Fitting a Helical Minibinder to Legionella IcmL

How can a small protein cover an oily patch while also satisfying the charges around it? That is the problem posed by this site on IcmL, a type IV secretion protein from Legionella, where strands carry nonpolar side chains amid aspartates and arginines. Every structure and outcome here is a prediction, with no measured affinity behind it.

The target sequence is: MKKLLGTVCLVVSSYAMASTQTNYMFFQSDSQAQLVKNADSSYTLTLQNPPNYLSYFSDRPVRSTGLVSLSEFLKLWTDNSIKDNFKEVPPNVAFAMMPASGKQQNFVAVVSSPHYKNNEVSYKLAIIDKQTIQTGKMTHVDAFFDNIPWNPGGFGHSKE

The starting binder, 87 residues long, is: MSEEEIIKILNQIDSKIEFFLDFLKEGPDESMPVLFRMADRLLNLLEDFIEELKEKGNKEKAKEFKKKYKKKFKEKEKFKKEYEKRQ

In silico complex, binder last:
């Protein structure tokens, strides 16, 4: 039987094997969002009018930086040709955002189930913190994705 | 890559590390392993691009960023040490 700790060991093994691959970190921001708590205690974060591009960095062995389109980024959850894609290994994401209270809230969540419709992108968030998360309207949203090895020659084609 | 492009990248990375240091100062213990990994990746990128700038011959700017790197690395290590004591 595999516990959550066993899952962590498998992720570590995947990272050790994938350390010969290029790993990417993605950065998404938005000025307006809505955060809603779901019945199962997860959250839905909806980014309104999200920018069409995310920035990324990669580290060794291939060091690069550039922009990736939101549509290409969202394929990380559906593209089966990508080993350990975001569907199989949902990313840990560091969030910062400003609730109506005016006190910035920071938390880490496992992100899944992206949905793009009507110039909005939504994510399901499983908060890994014990802290209370404020809901409602959010501004100044920053999301830092870091969890999946990226094969050289995958998406993010700013090499020239 | 031009020196100007490298400096722009260094400023972007430095700004993101500053943001993560605030996270590490106030974040709950459950988030710390993820936050440390992200901060460490950004610090490694910063160090790598500093060396590239130095190789391009701009030793003055490289030295400036190296001071920023050392300060941020030290602050991250302080938070990591405090976290490990609580475990």
């Amino acid at each position: 039987m595999k516990k959550l700790l066993g899952t962590v060991c498998l992720v570590v093994s995947s990272y050790a094997m994938a350390s010969t691959q290029t790993n990417y970190m993605f950065f998404q921001s938005d000025s307006q969002a809505q955060l809603v708590k779901n019945a199962d205690s997860s959250y839905t974060l909806t980014l309104q009018n999200p920018p069409n591009y995310l920035s990324y960095f990669s580290d060794r062995p291939v060091r690069s930086t550039g922009l990736v389109s939101l549509s290409e980024f969202l394929k990380l959850w559906t593209d089966n040709s990508i080993k350990d894609n975001f569907k199989e290994v949902p990313p840990n994401v560091a969030f910062a955002m400003m609730p109506a209270s005016g006190k910035q809230q920071n938390f880490v969540a496992v992100v899944s189930s992206p949905h793009y419709k009507n110039n909005e992108v939504s994510y399901k968030l499983a908060i890994i913190d014990k802290q209370t998360i404020q809901t409602g309207k959010m501004t100044h949203v920053d999301a830092f994705f870091d969890n999946i090895p990226w094969n050289p020659g995958g998406f993010g084609h700013s090499k020239e | 890559m031009s020196e100007e492009e490298i400096i722009k990248i260094l400023n972007q990375i430095d700004s993101k590390i500053e943001f993560f240091l605030d996270f590490l100062k106030e974040g709950p213990d459950e988030s710390m392993p993820v936050l440390f990994r992200m901060a460490d990746r950004l610090l490694n990128l910063l160090e790598d691009f500093i060396e590239e700038l130095k190789e391009k011959g701009n030793k003055e700017k490289a030295k400036e960023f190296k001071k920023k790197y050392k300060k941020k690395f030290k602050e991250k290590e302080k938070f990591k040490k405090e976290y490990e004591k609580r475990q």

Two binder helices and their connecting loop face the site. Each trial is compared with the parent, the best design up to that point.

What does Asp48→Val do in the binder's second helix? It comes out far behind in the prediction. Asp48 forms a salt bridge with target Arg60 and rests against target Arg63; with valine, no reliable binding mode emerges. Removing a negative charge beside two arginines is a likely cause.

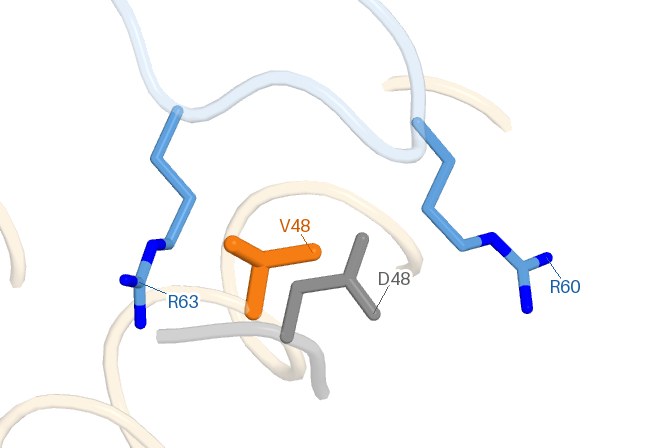
Asp48→Val near target Arg60 and Arg63, with the old side chain gray, the new one orange and target residues blue. In every panel, a dashed line is a polar contact in that particular model; some don't hold up in repeat predictions, and the text doesn't count them.

How does Glu30→Asp + Arg41→Tyr fare? The calculation strongly disfavors it. In the parent, loop residue Glu30 lies near the like charge of target Asp129. Arg41, in the second helix, bridges to target Asp59 and Asp146, touches Met25 and hydrogen-bonds to the backbone of target Asn23. The variant cannot be placed with confidence, and this trial cannot separate the two substitutions.

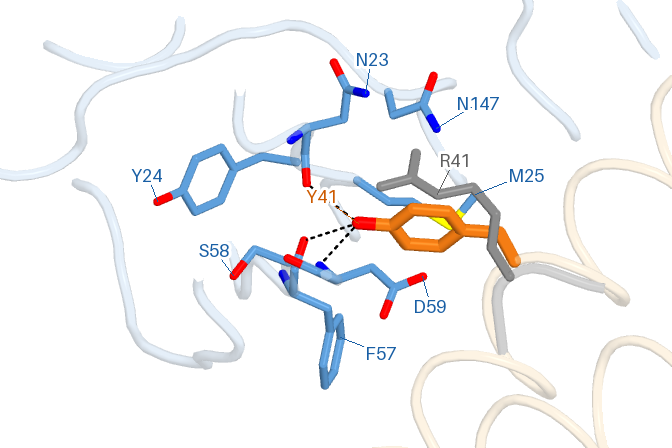
Arg41→Tyr among target Asn23, Met25 and Asp59.

What about Asp48→Leu? The predicted effect is strongly negative, again without a dependable complex. Leucine suits a helix better than valine does, yet neither can pair with target Arg60. Together they suggest that the missing carboxylate matters more than the shape of its replacement.

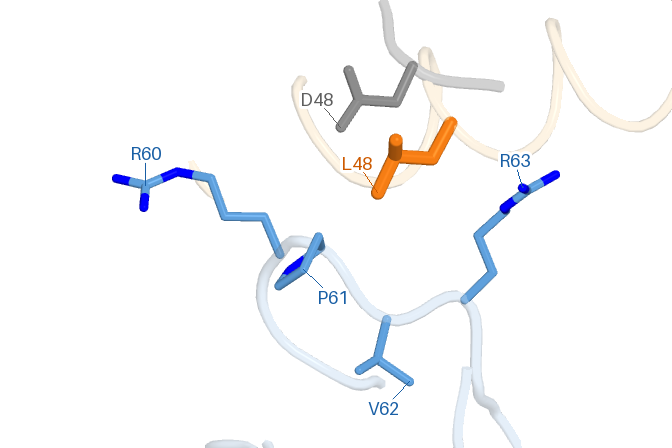
Asp48→Leu beside target Arg60 and Arg63.

What follows from Ile7→Val + Phe23→Leu, both in the first helix? The pair comes out ahead in the prediction and becomes the parent. Position 7 has no persistent target contact either way. Phe23 lies against target Ala94, Phe95, Asn106 and Phe107, whereas leucine keeps only Asn106, and binder Phe19 gains target Asp142. A smaller side chain may let the helix settle differently, but neither substitution is tested alone.

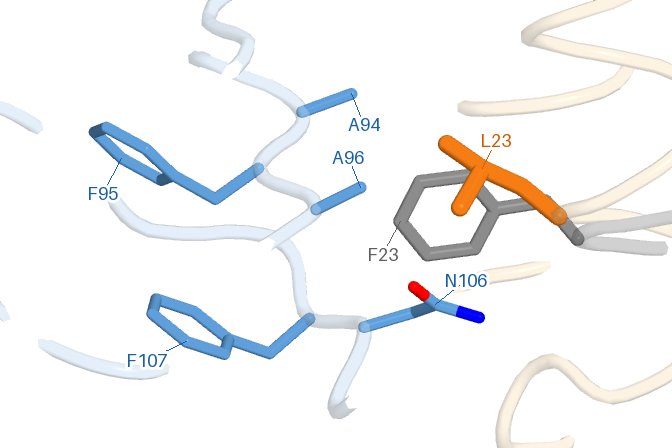
Phe23→Leu near target Ala94, Phe95, Asn106 and Phe107.

Where does Glu30→Pro + Arg41→Leu lead? It is inferior by the score. The binder adopts a different pose, with Pro30 away from target Asp129. Leu41 lies on target Ala94, Ala96, Asp142 and Phe144, and the arginine's two salt bridges are gone. Losing that anchor could explain the move, though proline also constrains the loop.

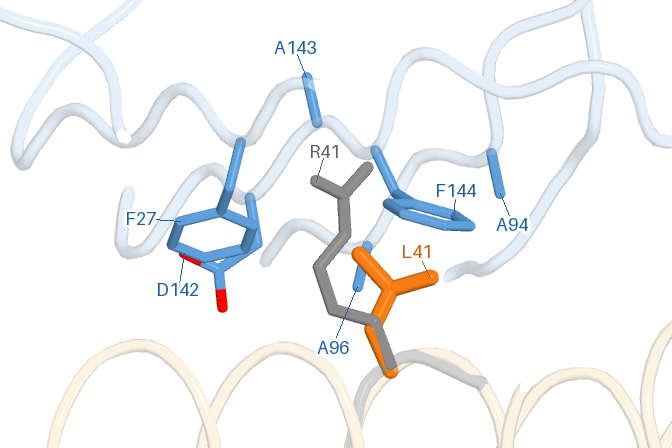
Arg41→Leu, with the old binder laid onto the new pose, near target Ala94, Ala96, Asp142 and Phe144.

And Arg41→Tyr on its own? It is predicted to be severely deleterious. The arginine pairs with target Asp59 and Asp146 and touches Met25 and Ile148, while the tyrosine variant finds no convincing pose. A neutral ring presumably cannot serve this acidic patch, and this substitution could by itself account for the earlier result with Glu30→Asp.

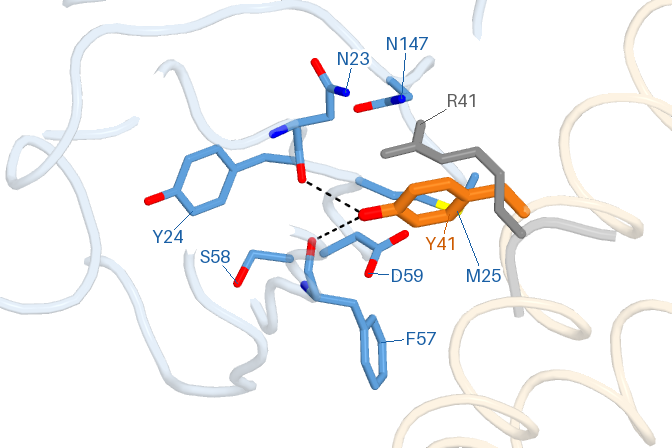
Arg41→Tyr beside target Met25, Asp59 and Asn147.

What happens with Glu26→Thr, at the end of the first helix? It is predicted to be neutral, so the parent stays. Glutamate has no lasting target contact, and threonine adds a hydrogen bond to target Asn106. Such a bond may do little more than replace one to water.

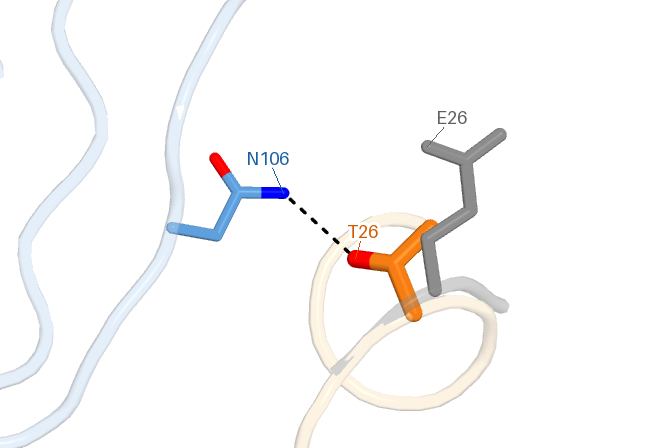
Glu26→Thr next to target Asn106.

How is Lys16→Glu + Phe49→His judged? This design falls far behind in the prediction. Lys16, in the first helix, lies across target Phe27 and Phe57, whereas glutamate contacts Phe144 instead. Phe49, in the second helix, leans on target Arg63, while histidine only grazes Thr65. Binder Leu45 also loses Arg63, although binder Glu55 gains a salt bridge to it. Poorer packing at both places is plausible, with each one's share unknown.

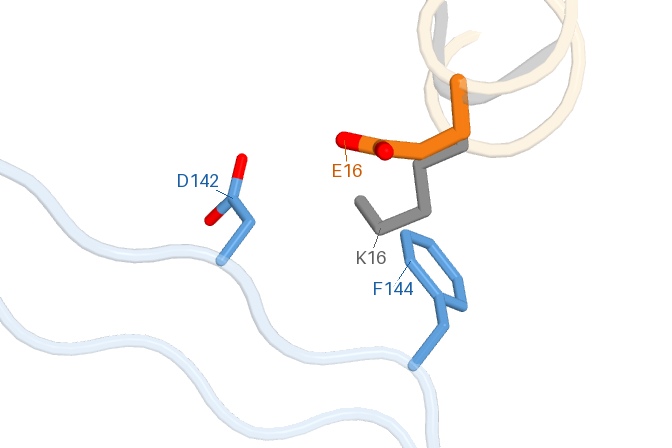
Lys16→Glu, with the old binder laid onto the new pose, near target Asp142 and Phe144.

What of Val34→Ile + Phe49→Tyr, both in the second helix? The calculation favors the pair, and both are carried forward. Isoleucine keeps valine's contact with target Val108 and exchanges Trp150 for Asn92. Tyrosine stays against target Arg63 and adds a hydrogen bond to Thr65. Unlike histidine, it retains the six-membered ring, which may matter, but the gain could come from either substitution.

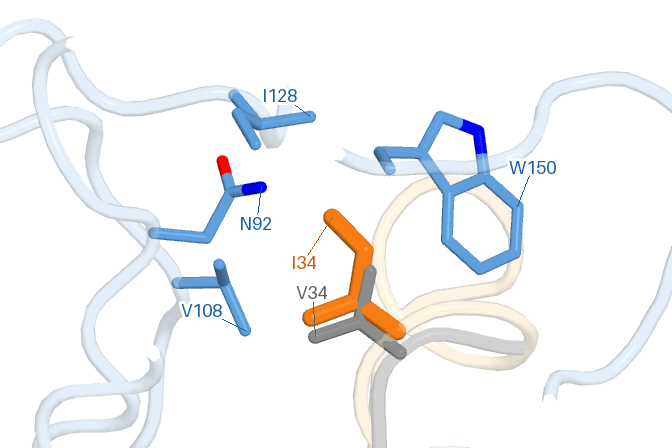
Val34→Ile among target Asn92, Val108 and Trp150.

How does the binder's loop respond to Pro28→Gly? The predicted effect is positive, making this the new parent. Proline rests on target Asp129, which glycine scarcely reaches. However, binder Asp29 and Glu30 now make backbone hydrogen bonds to Asp129, the like-charge encounter of Glu30 disappears, and binder Met38 gains target Phe144. Glycine's flexibility probably lets the loop turn its amide groups toward the carboxylate.

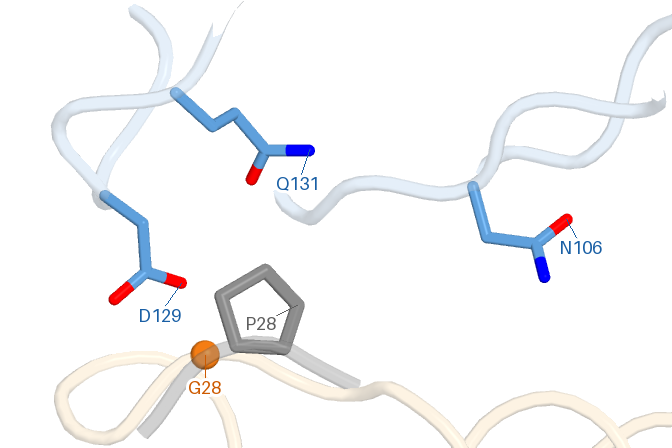
Pro28→Gly near target Asn106, Asp129 and Gln131.

What does Glu30→Asp do in this loop? The prediction is essentially unchanged, and Glu30 stays. Aspartate keeps the backbone hydrogen bond to target Asp129, but loses glutamate's contact with target Ile128 and brings its charge near Asp129. The backbone bond may count for more than the choice between these acids.

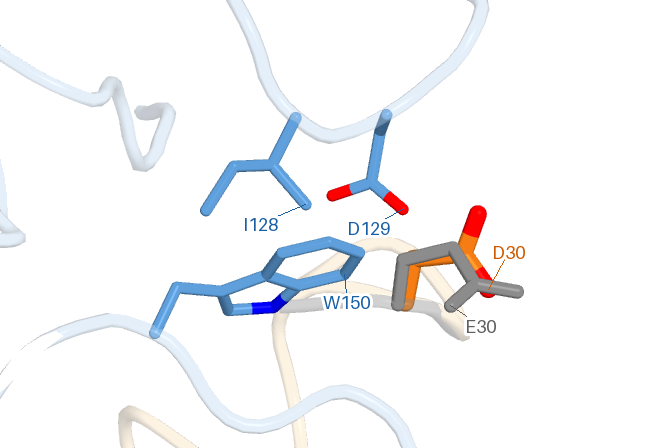
Glu30→Asp beside target Ile128 and Asp129.

How does Phe20→Tyr + Leu45→Phe compare? It is far inferior by the score. Position 20, in the first helix, still meets target Ala94 and Phe144. Position 45, in the second, keeps target Phe57 and Arg63 but trades Asp59 for Thr65. The binder shifts, and despite some new contacts, its Asp29 and Tyr49 lose their hydrogen bonds to the target. Added bulk at either position may be responsible.

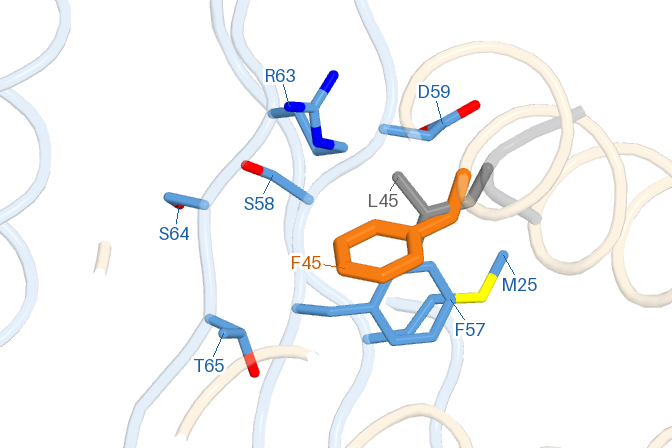
Leu45→Phe among target Phe57, Asp59, Arg63 and Thr65.

What about Phe20→Trp? It is disfavored by the calculation. Tryptophan touches the same target residues, Ala94 and Phe144, but binder Phe19 loses Ala94 and binder Asp29 loses its backbone bond to Asp129. Binder Arg41 and Asn44 gain contacts, evidently without compensating. As with tyrosine, the inference is that this spot has little room beyond phenylalanine.

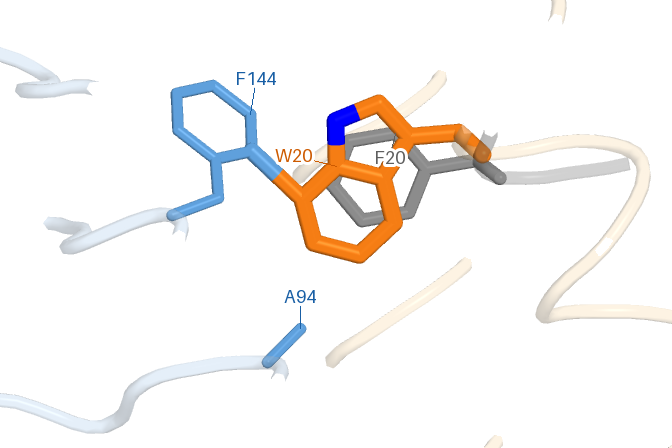
Phe20→Trp against target Ala94 and Phe144.

What comes of Arg41→Lys? It is predicted to be beneficial and joins the parent. Lysine keeps target Met25 and the salt bridge to Asp146, while the bridge to Asp59 becomes simple packing. Binder Lys16, Leu23 and Leu42 gain target Phe144, Ala94 and Phe57, respectively, although a few contacts lapse, including Tyr49's hydrogen bond to Thr65. Unlike tyrosine or leucine, lysine preserves the positive charge, and its slimmer tip may let the helices sit more snugly.

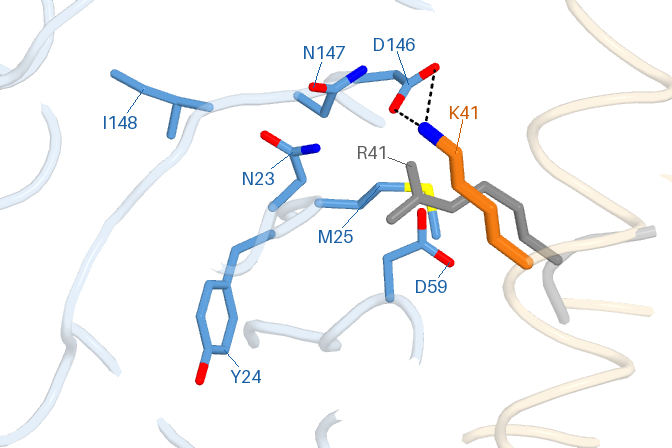
Arg41→Lys near target Met25, Asp59 and Asp146.

What does Ile9→Val change in the first helix? The predicted effect is negligible, so Ile9 remains. Both side chains touch target Thr65, suggesting that the extra carbon contributes little.

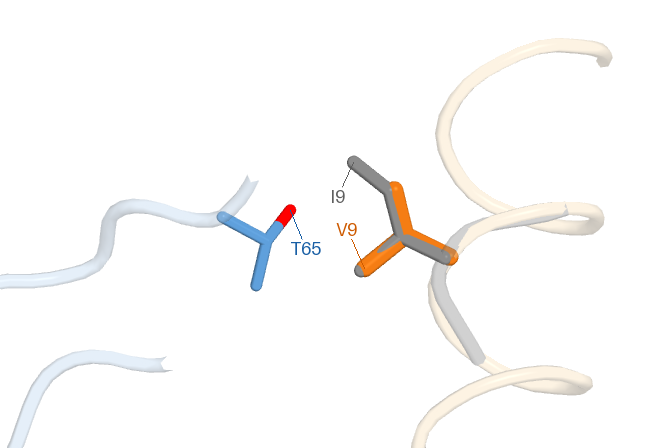
Ile9→Val next to target Thr65.

The best design overall comes out far ahead of the start in the prediction, with a confidently modelled interface. It carries Ile7→Val + Phe23→Leu + Pro28→Gly + Val34→Ile + Arg41→Lys + Phe49→Tyr.

Its sequence is: MSEEEIVKILNQIDSKIEFFLDLLKEGGDESMPILFRMADKLLNLLEDYIEELKEKGNKEKAKEFKKKYKKKFKEKEKFKKEYEKRQ

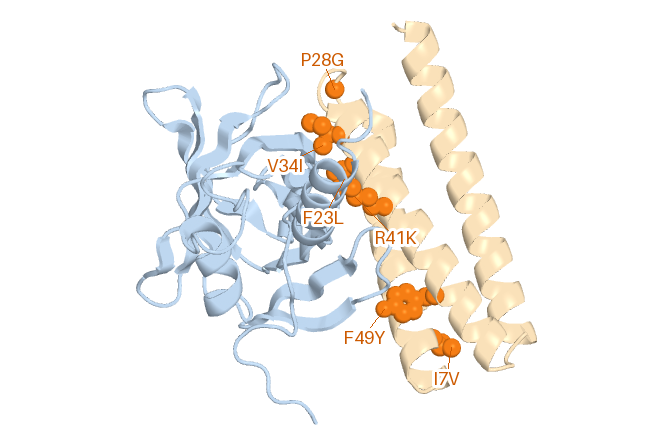
The whole final complex, with the target pale blue, the binder pale orange and side chains that differ from the start as orange spheres.

So what does this target want? The predictions favor a nonpolar center of moderate bulk: binder Phe20, Leu23, Met38, Leu42 and Leu45 over target Met25, Phe57, Ala94 and Phe144, with binder Ile34 and Leu35 on Val108 and Lys16 along the aromatic rings. Around it, they favor a positive charge at binder position 41, preferably lysine, facing target Asp146, and a carboxylate at binder position 48 facing target Arg60. Glycine at binder position 28 suits a loop that offers its backbone to target Asp129. Binder Tyr49 lies on target Arg63 and, in the final model, hydrogen-bonds to the nearby backbone.

The predictions argue against neutral replacements at binder positions 41 and 48 and a larger ring at 20. Glu16, Phe45 and His49 in the binder also warrant caution, though each is seen only alongside another substitution.